Q: The target is ribosome maturation factor RimM from Taylorella: MNIKNTEFDSNEKLIPQDLVIVGRISDANGVRGKVKIFPHSKENTQLVKIKNWYLQKFDEDEHPITPIKSINVLQKTLIGSHIVASFEGITDRDQALLLKGYSILASRSEFPLPDSDEFYWIDLIGCFVYSNNSSEPSLIGIVKNLSESGAHTLLHIYQIHSEDDLSPRLNSKGRPIEILIPFVKDIVPVVDIKNKKILANWSME

The starting design is a 73-residue minibinder: EEEEPPEFKTPEEFEEFLKKHKGGRKELKRLMSEYMDRMSKEQFKEFLEKLREFRKKGKTFDELFFGFRVRRR

The two are predicted to dock like this:
Amino acid sequence: MNIKNTEFDSNEKLIPQDLVIVGRISDANGVRGKVKIFPHSKENTQLVKIKNWYLQKFDEDEHPITPIKSINVLQKTLIGSHIVASFEGITDRDQALLLKGYSILASRSEFPLPDSDEFYWIDLIGCFVYSNNSSEPSLIGIVKNLSESGAHTLLHIYQIHSEDDLSPRLNSKGRPIEILIPFVKDIVPVVDIKNKKILANWSME
Amino acid sequence: EEEEPPEFKTPEEFEEFLKKHKGGRKELKRLMSEYMDRMSKEQFKEFLEKLREFRKKGKTFDELFFGFRVRRR
């Protein structure tokens, strides 16, 4: 059965706008329609805990060659570093082989965070940082980069005037004013990835 | 010995370098941080737009970035 001709659900819910590729179907597994899936990274083994999976196939230049389709996962088991899964409507090896080469996508918002104090590096890039020193938080800048200093991560912040203008304030030598803030709870009590906002106990004076 | 990242004009050129890089994730993180440091303000604005596009398309570049975690101590 060709996956392109199979309507997984004509009344599918909206396709999430935050889908990321997390693994690839490498082969059929056995004769009853299961597939073998390799997560793209060690963190992507968390895919086994994600409820909503999506399929899409890409060419060698990473352009999509199929629409994104949701798929109902019946069973999913992490075995070492790979996942064996079965899907609704995929019941024999021939059907499973049609899925070979498809990527598994999942909504980034569904990925479990290890705990409330761990963040993905890329989620912090582009967050606006506000001072928590008054009744009205004032904009400090935007996170441009991160670095490691001993046991701590440092947020590298370009000081900017407003969220609508990413032009950094410049020092007397014409270079962007860069503020380094330690990524610790006492200094950075609030990180709101969804709204791209960080609240820091930091004085500009 | 730590490797200097090549100079890149676009995020796509940097992505190609990362795909072919044989080093570990620590070295990749360092190279990405150095790439970010070299960006002009105009390049940074473009990078943020491209990142939004990459997230929508599920490109491999997003996978390499999203795998790096940091801890608030």

Where do they meet?

A: The binder's helices cover target W121, I122, I125 and the strand around K144. Its tail pairs with the target backbone from D117 to W121 and reaches F183. Residues numbered above 73 are the target's; lower numbers are the binder's unless marked otherwise. All structures and binding outcomes here are predictions, with no affinity measurements behind them.

Q: What comes of R to F at position 55, F to L at 66 and 68, and R to E at 72?

A: This mutant is predicted to diminish binding sharply, and has no reliable pose. Originally, R55 and R72 form salt bridges with D123 and D117, while F66 and F68 cover I122 and W121. Glutamate near D117 may be repelled, but any of the swaps could contribute.

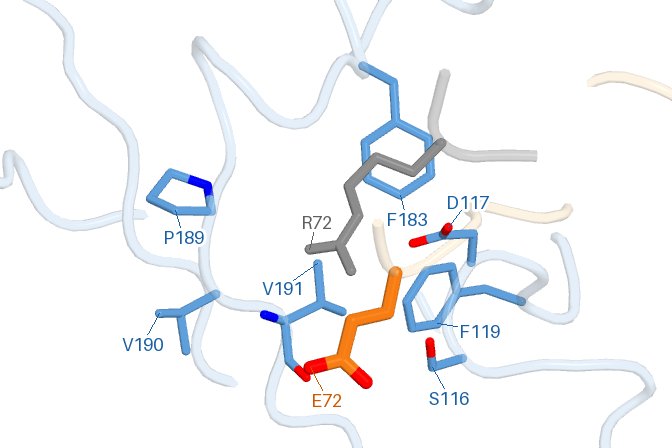
R to E at position 72, overlaid on the earlier pose near D117 and F183, with the old side chain gray, the new orange and target residues blue. Here and below, any dashes link polar atoms that lie close in one sampled model; the text goes by what most predictions agree on, which may be fewer bonds.

Q: What about K to A at position 41, L to I at 51, R to K at 69 and R to Q at 71?

A: These are expected to help, and the mutant becomes the current lead. A41 still meets P168, while I51 only grazes I122. K69 gives up a salt bridge to target E43 and rests against E118 and Y120. Q71 trades bridges to D115 and E118 for a hydrogen bond to D117's backbone. The contacts don't clearly explain the gain.

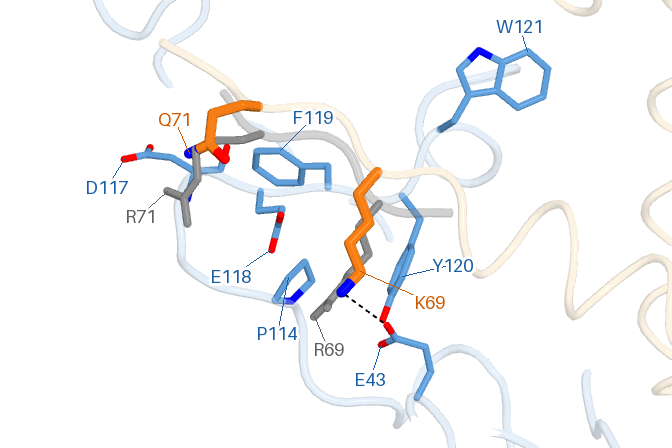
R to K at position 69 and R to Q at 71, beside target E43, D117, E118 and Y120.

Q: And D to E at position 37, F to W at 44 and L to V at 48?

A: That mutant is far inferior by the score. E37 gains a salt bridge to K144, but W44 leaves I125 and reaches Y158, V48 loosens its contact with G126, and the pose shifts. Resizing these side chains probably spoils the fit around I125.

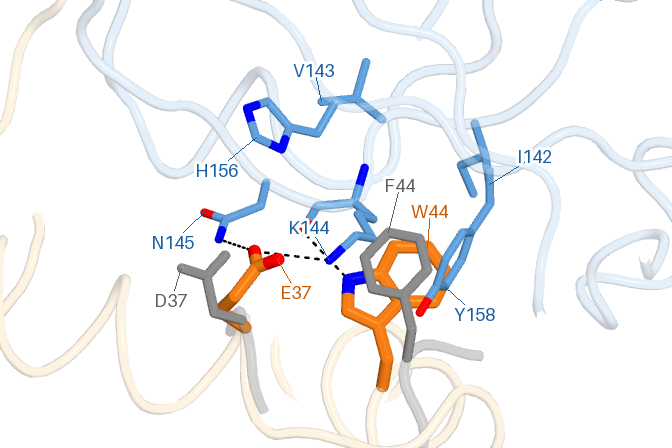
F to W at position 44 and D to E at 37 near target K144 and Y158, with the old binder overlaid on the new pose.

Q: How about A to L at position 41, F to Y at 44, Q to R at 71 and R to A at 72?

A: They are predicted to be harmful. In a shifted pose, L41 adds Y158 and R71 pairs with D117 and E118. However, Y44 exchanges I125 and I142 for a hydrogen bond to V143's backbone, and A72 keeps only its backbone bond to D117 and contact with F183. The lost packing and arginine bonds may outweigh the gains.

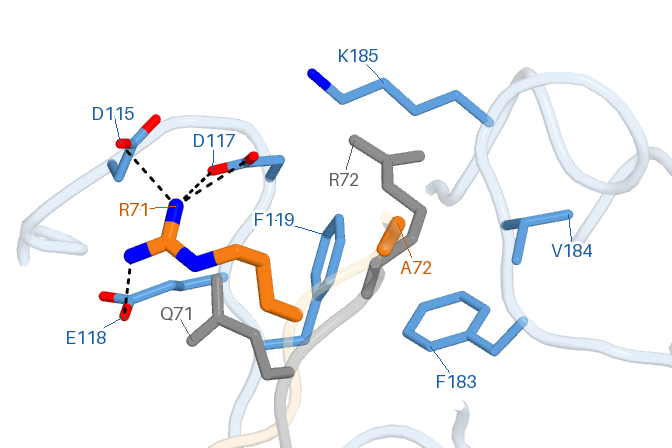
R to A at position 72 and Q to R at 71, with target D117, E118 and F183.

Q: What follows from R to F at position 38, F to D at 44, R to E at 55 and Q to D at 71?

A: These are expected to hurt badly, leaving no dependable pose. Aspartate is presumably costly to bury where F44 meets I125 and I142, and D71 puts negative charge where glutamate touches acidic D117.

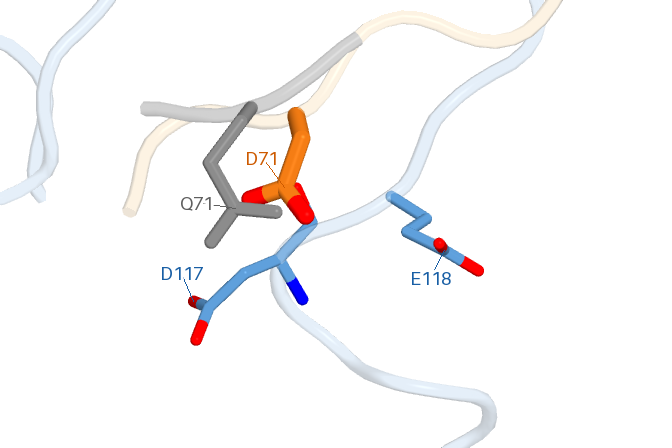
Q to D at position 71, beside target D117 and E118.

Q: And T to S at position 10, K to R at 29, K to E at 59 and Q to R at 71?

A: The set is predicted to be harmless, without displacing the current lead. S10, R29 and E59 make no lasting target contact. R71 replaces the hydrogen bond to D117 with a salt bridge to E118, perhaps an even trade.

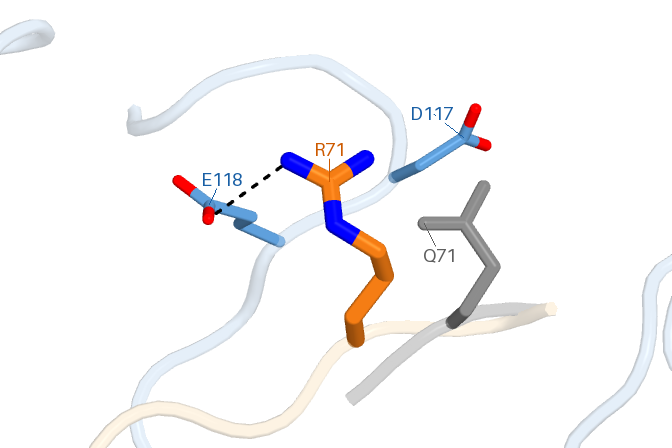
Q to R at position 71, beside target D117 and E118.

Q: What of L to M at position 18, K to E at 56, F to L at 61 and K to P at 69?

A: The mutant is about level by the score, so the current lead stays. Positions 18 and 56 are off the interface, and L61 just brushes I122. P69 loses Y120 but keeps E118; proline may be tolerated because its neighbors supply the backbone pairing.

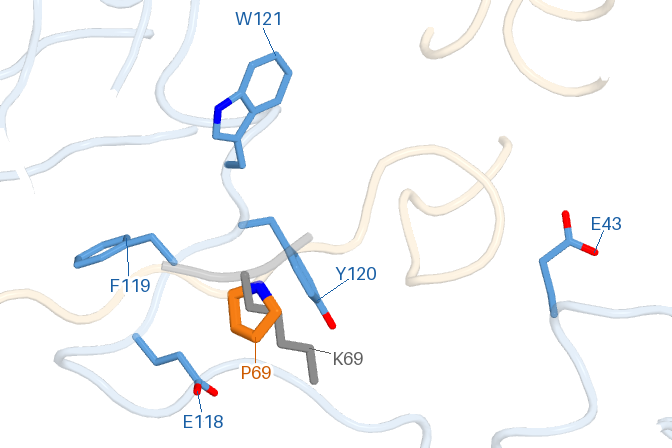
K to P at position 69, near target E118 and Y120.

Q: How do K to R at position 29, S to Q at 33, R to E at 52 and R to Q at 73 fare?

A: Together they are predicted to boost binding, and all enter the current lead. R29 turns a glancing contact with E148 into a salt bridge, and previously unengaged position 52 now pairs with K196. Q33 trades some hydrogen bonds for contact with S147, while Q73 adds V184. Better charge matching is a plausible cause.

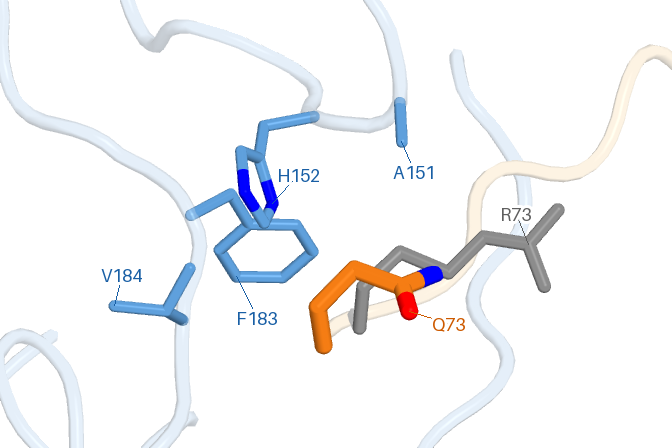
R to Q at position 73, near target F183 and V184.

Q: Suppose the swaps are R to K at position 29, F to V at 44 and 68, and K to R at 69?

A: They are predicted to be very harmful, and no convincing pose emerges. K29 and R69 both occur in the starting design, so suspicion falls on the valines, probably too short to replace rings beside I125, I142 and W121.

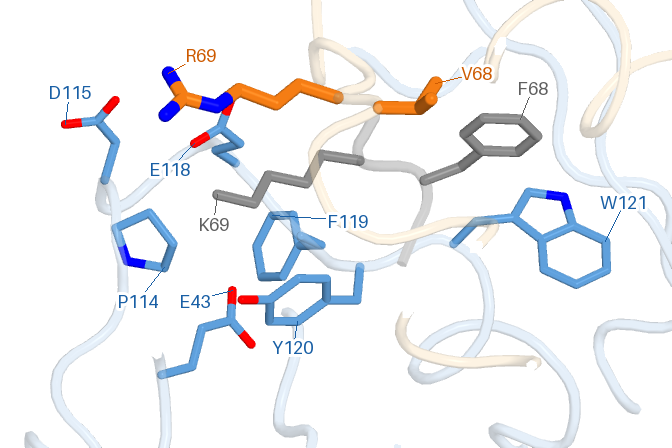
K to R at position 69 and F to V at 68, overlaid on the earlier pose near target E118, Y120 and W121.

Q: And Q to W at position 33, I to L at 51, K to L at 59 and G to Y at 67?

A: By the score, this is far inferior. W33 spreads across W121 and L146 to E148, L51 keeps I122, and neither L59 nor Y67 holds a target contact. D37 also loses its hydrogen bond to N145. Replacing a flexible loop glycine may cause strain, but the contacts don't explain so large a drop.

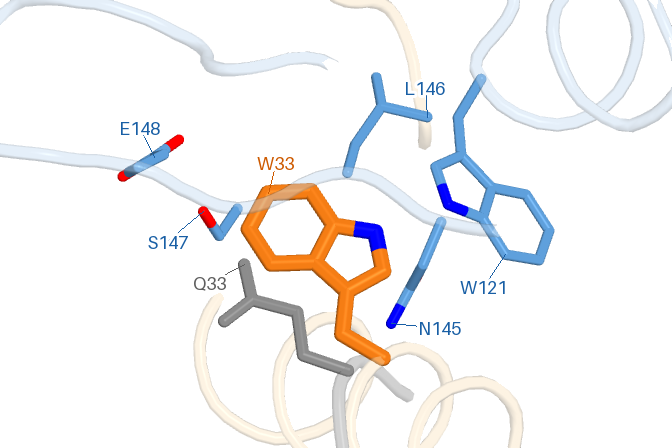
Q to W at position 33, with target W121, S147 and E148.

Q: What about L to N at position 48, I to A at 51, K to L at 59 and Q to H at 71?

A: This combination is expected to hurt greatly. Polar N48 only skims I125 and G126, where leucine sits snugly, A51 loses I122, and the pose moves. H71 gains a hydrogen bond to D117's backbone, apparently too little to offset the lost hydrophobic contact.

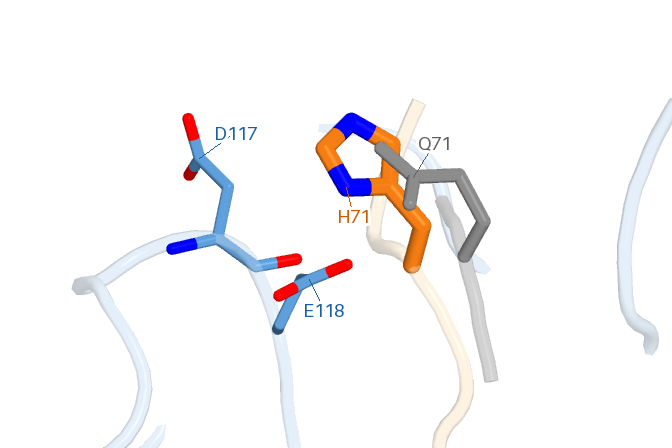
Q to H at position 71 near target D117 and E118, with the old binder overlaid on the new pose.

Q: How about M to F at position 32, M to L at 36, K to E at 56 and F to L at 61?

A: These are predicted to be neutral and aren't kept. F32 adds I125 to its W121 contact, and L36 exchanges W121 for I125. L61 loses the ring's contacts with R108, Y120 and I122, so gains and losses may cancel.

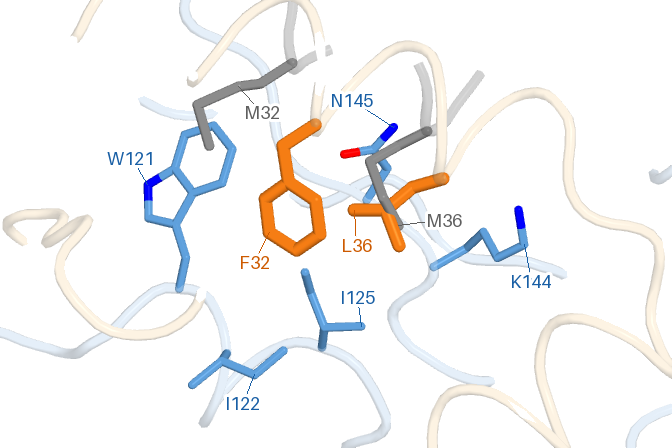
M to L at position 36 and M to F at 32, near target W121, I125 and N145.

Q: And Q to S at position 33, M to L at 36, K to R at 69 and Q to R at 71?

A: They are expected neither to help nor to hurt, so the current lead stands. S33 trades S147 for another hydrogen bond to N145, and L36 adds I125. Both arginines form salt bridges with E118, and R71 with D115 too, suggesting that extra charge pairs here bring little.

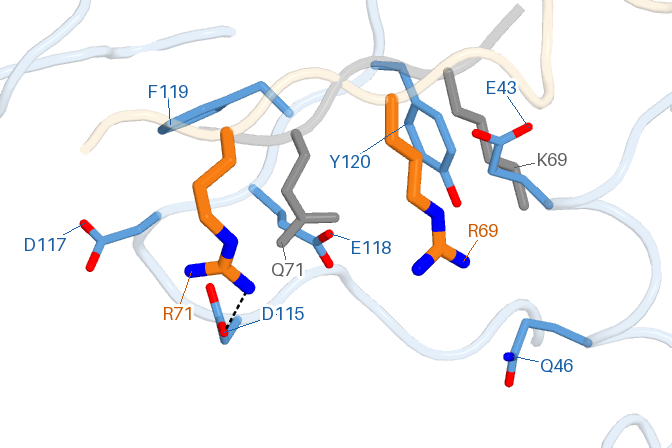
K to R at position 69 and Q to R at 71 near target D115 and E118, with the old binder overlaid on the new pose.

Q: What happens with R to Y at position 29, A to I at 41, F to R at 44 and R to P at 72?

A: The mutant is predicted to diminish binding severely, with no trustworthy pose. It removes the arginines that pair with E148 and D117 and puts a charge at F44's hydrophobic site. Proline also lacks an amide hydrogen, which could break position 72's backbone pairing with D117.

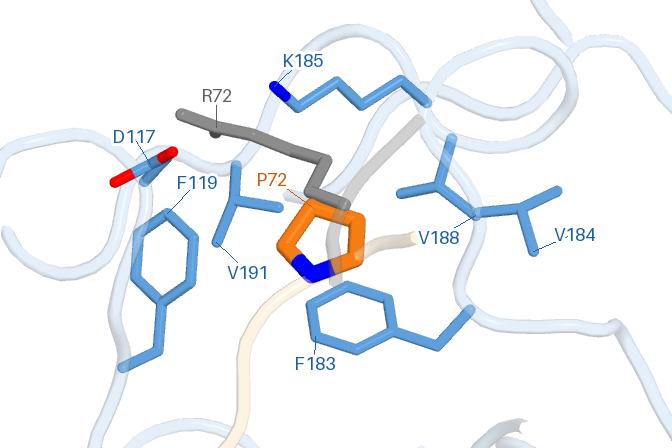
R to P at position 72, among target D117, F119 and F183.

Q: What of L to K at position 28, M to F at 32 and T to I at 60?

A: This mutant is superior by the score and becomes the current lead. K28 stays off the target, F32 spans W121 and I125, and I60 settles against target I21, whereas threonine only brushes target S41 and N44. Added hydrophobic contact may be responsible, though F32 also appears in a neutral mutant and can't take sole credit.

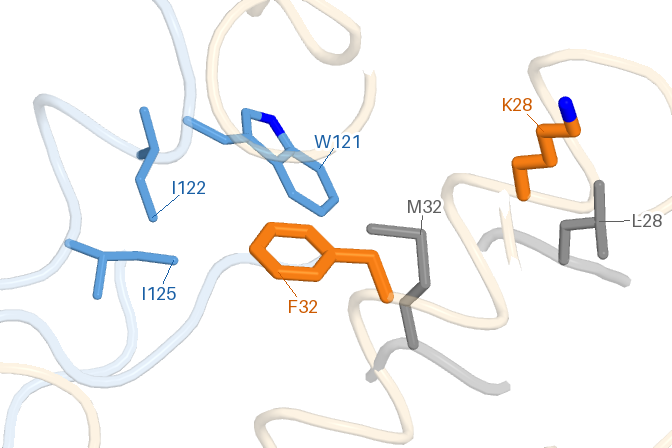
M to F at position 32 and L to K at 28, with target W121, I122 and I125.

Q: And R to Y at position 29, F to I at 47 and G to M at 58?

A: Those are predicted to be strongly harmful. Y29 reduces the E148 salt bridge to a hydrogen bond, I47 loses I122, and F32 and M36 both leave I125. M58 reaches target V20, which seemingly can't compensate for the weakened central packing.

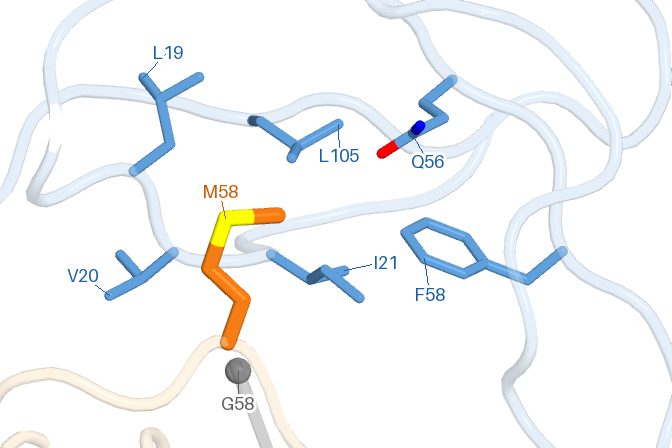
G to M at position 58, near target V20 and I21.

Q: Which design is best overall?

A: The current lead, far superior to the start by the score and with a confidently predicted interface. It combines A41, I51, K69 and Q71 with R29, Q33, E52 and Q73, then K28, F32 and I60.

Its sequence is: EEEEPPEFKTPEEFEEFLKKHKGGRKEKRRLFQEYMDRMSAEQFKEFLEKIEEFRKKGKIFDELFFGFKVQRQ

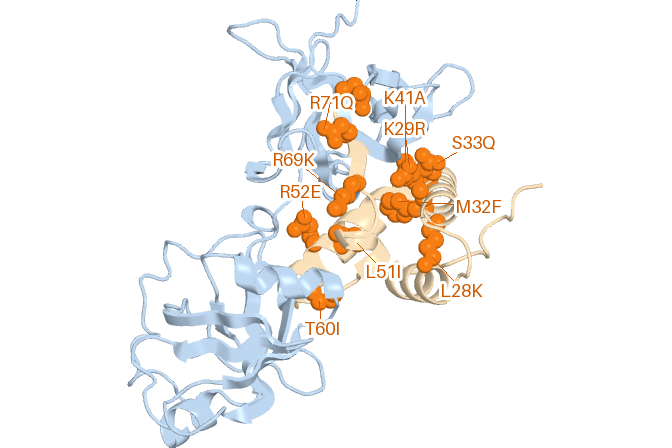
The final complex, with the target pale blue, the binder pale orange and side chains that differ from the start as orange spheres.

Q: What does this target want from a binder?

A: Since the swaps come in groups, individual roles are inferred. The predictions favor hydrophobic cover over target W121, I122 and I125, supplied by F32, M36, F44, F47, L48, I51 and F68. They favor a tail that pairs backbones through positions 68, 70, 72 and 73, with V70 against F119 and R72 reaching D117, F183 and the backbone of V188 and P189. Around that core, R29 and E52 complement target E148 and K196, while positions 36, 69 and 71 tolerate some variety.

They disfavor sets that replace F44 or R72, shrink the hydrophobic side chains at 47, 48, 51 or 68, or put bulky residues in place of loop glycines 58 and 67.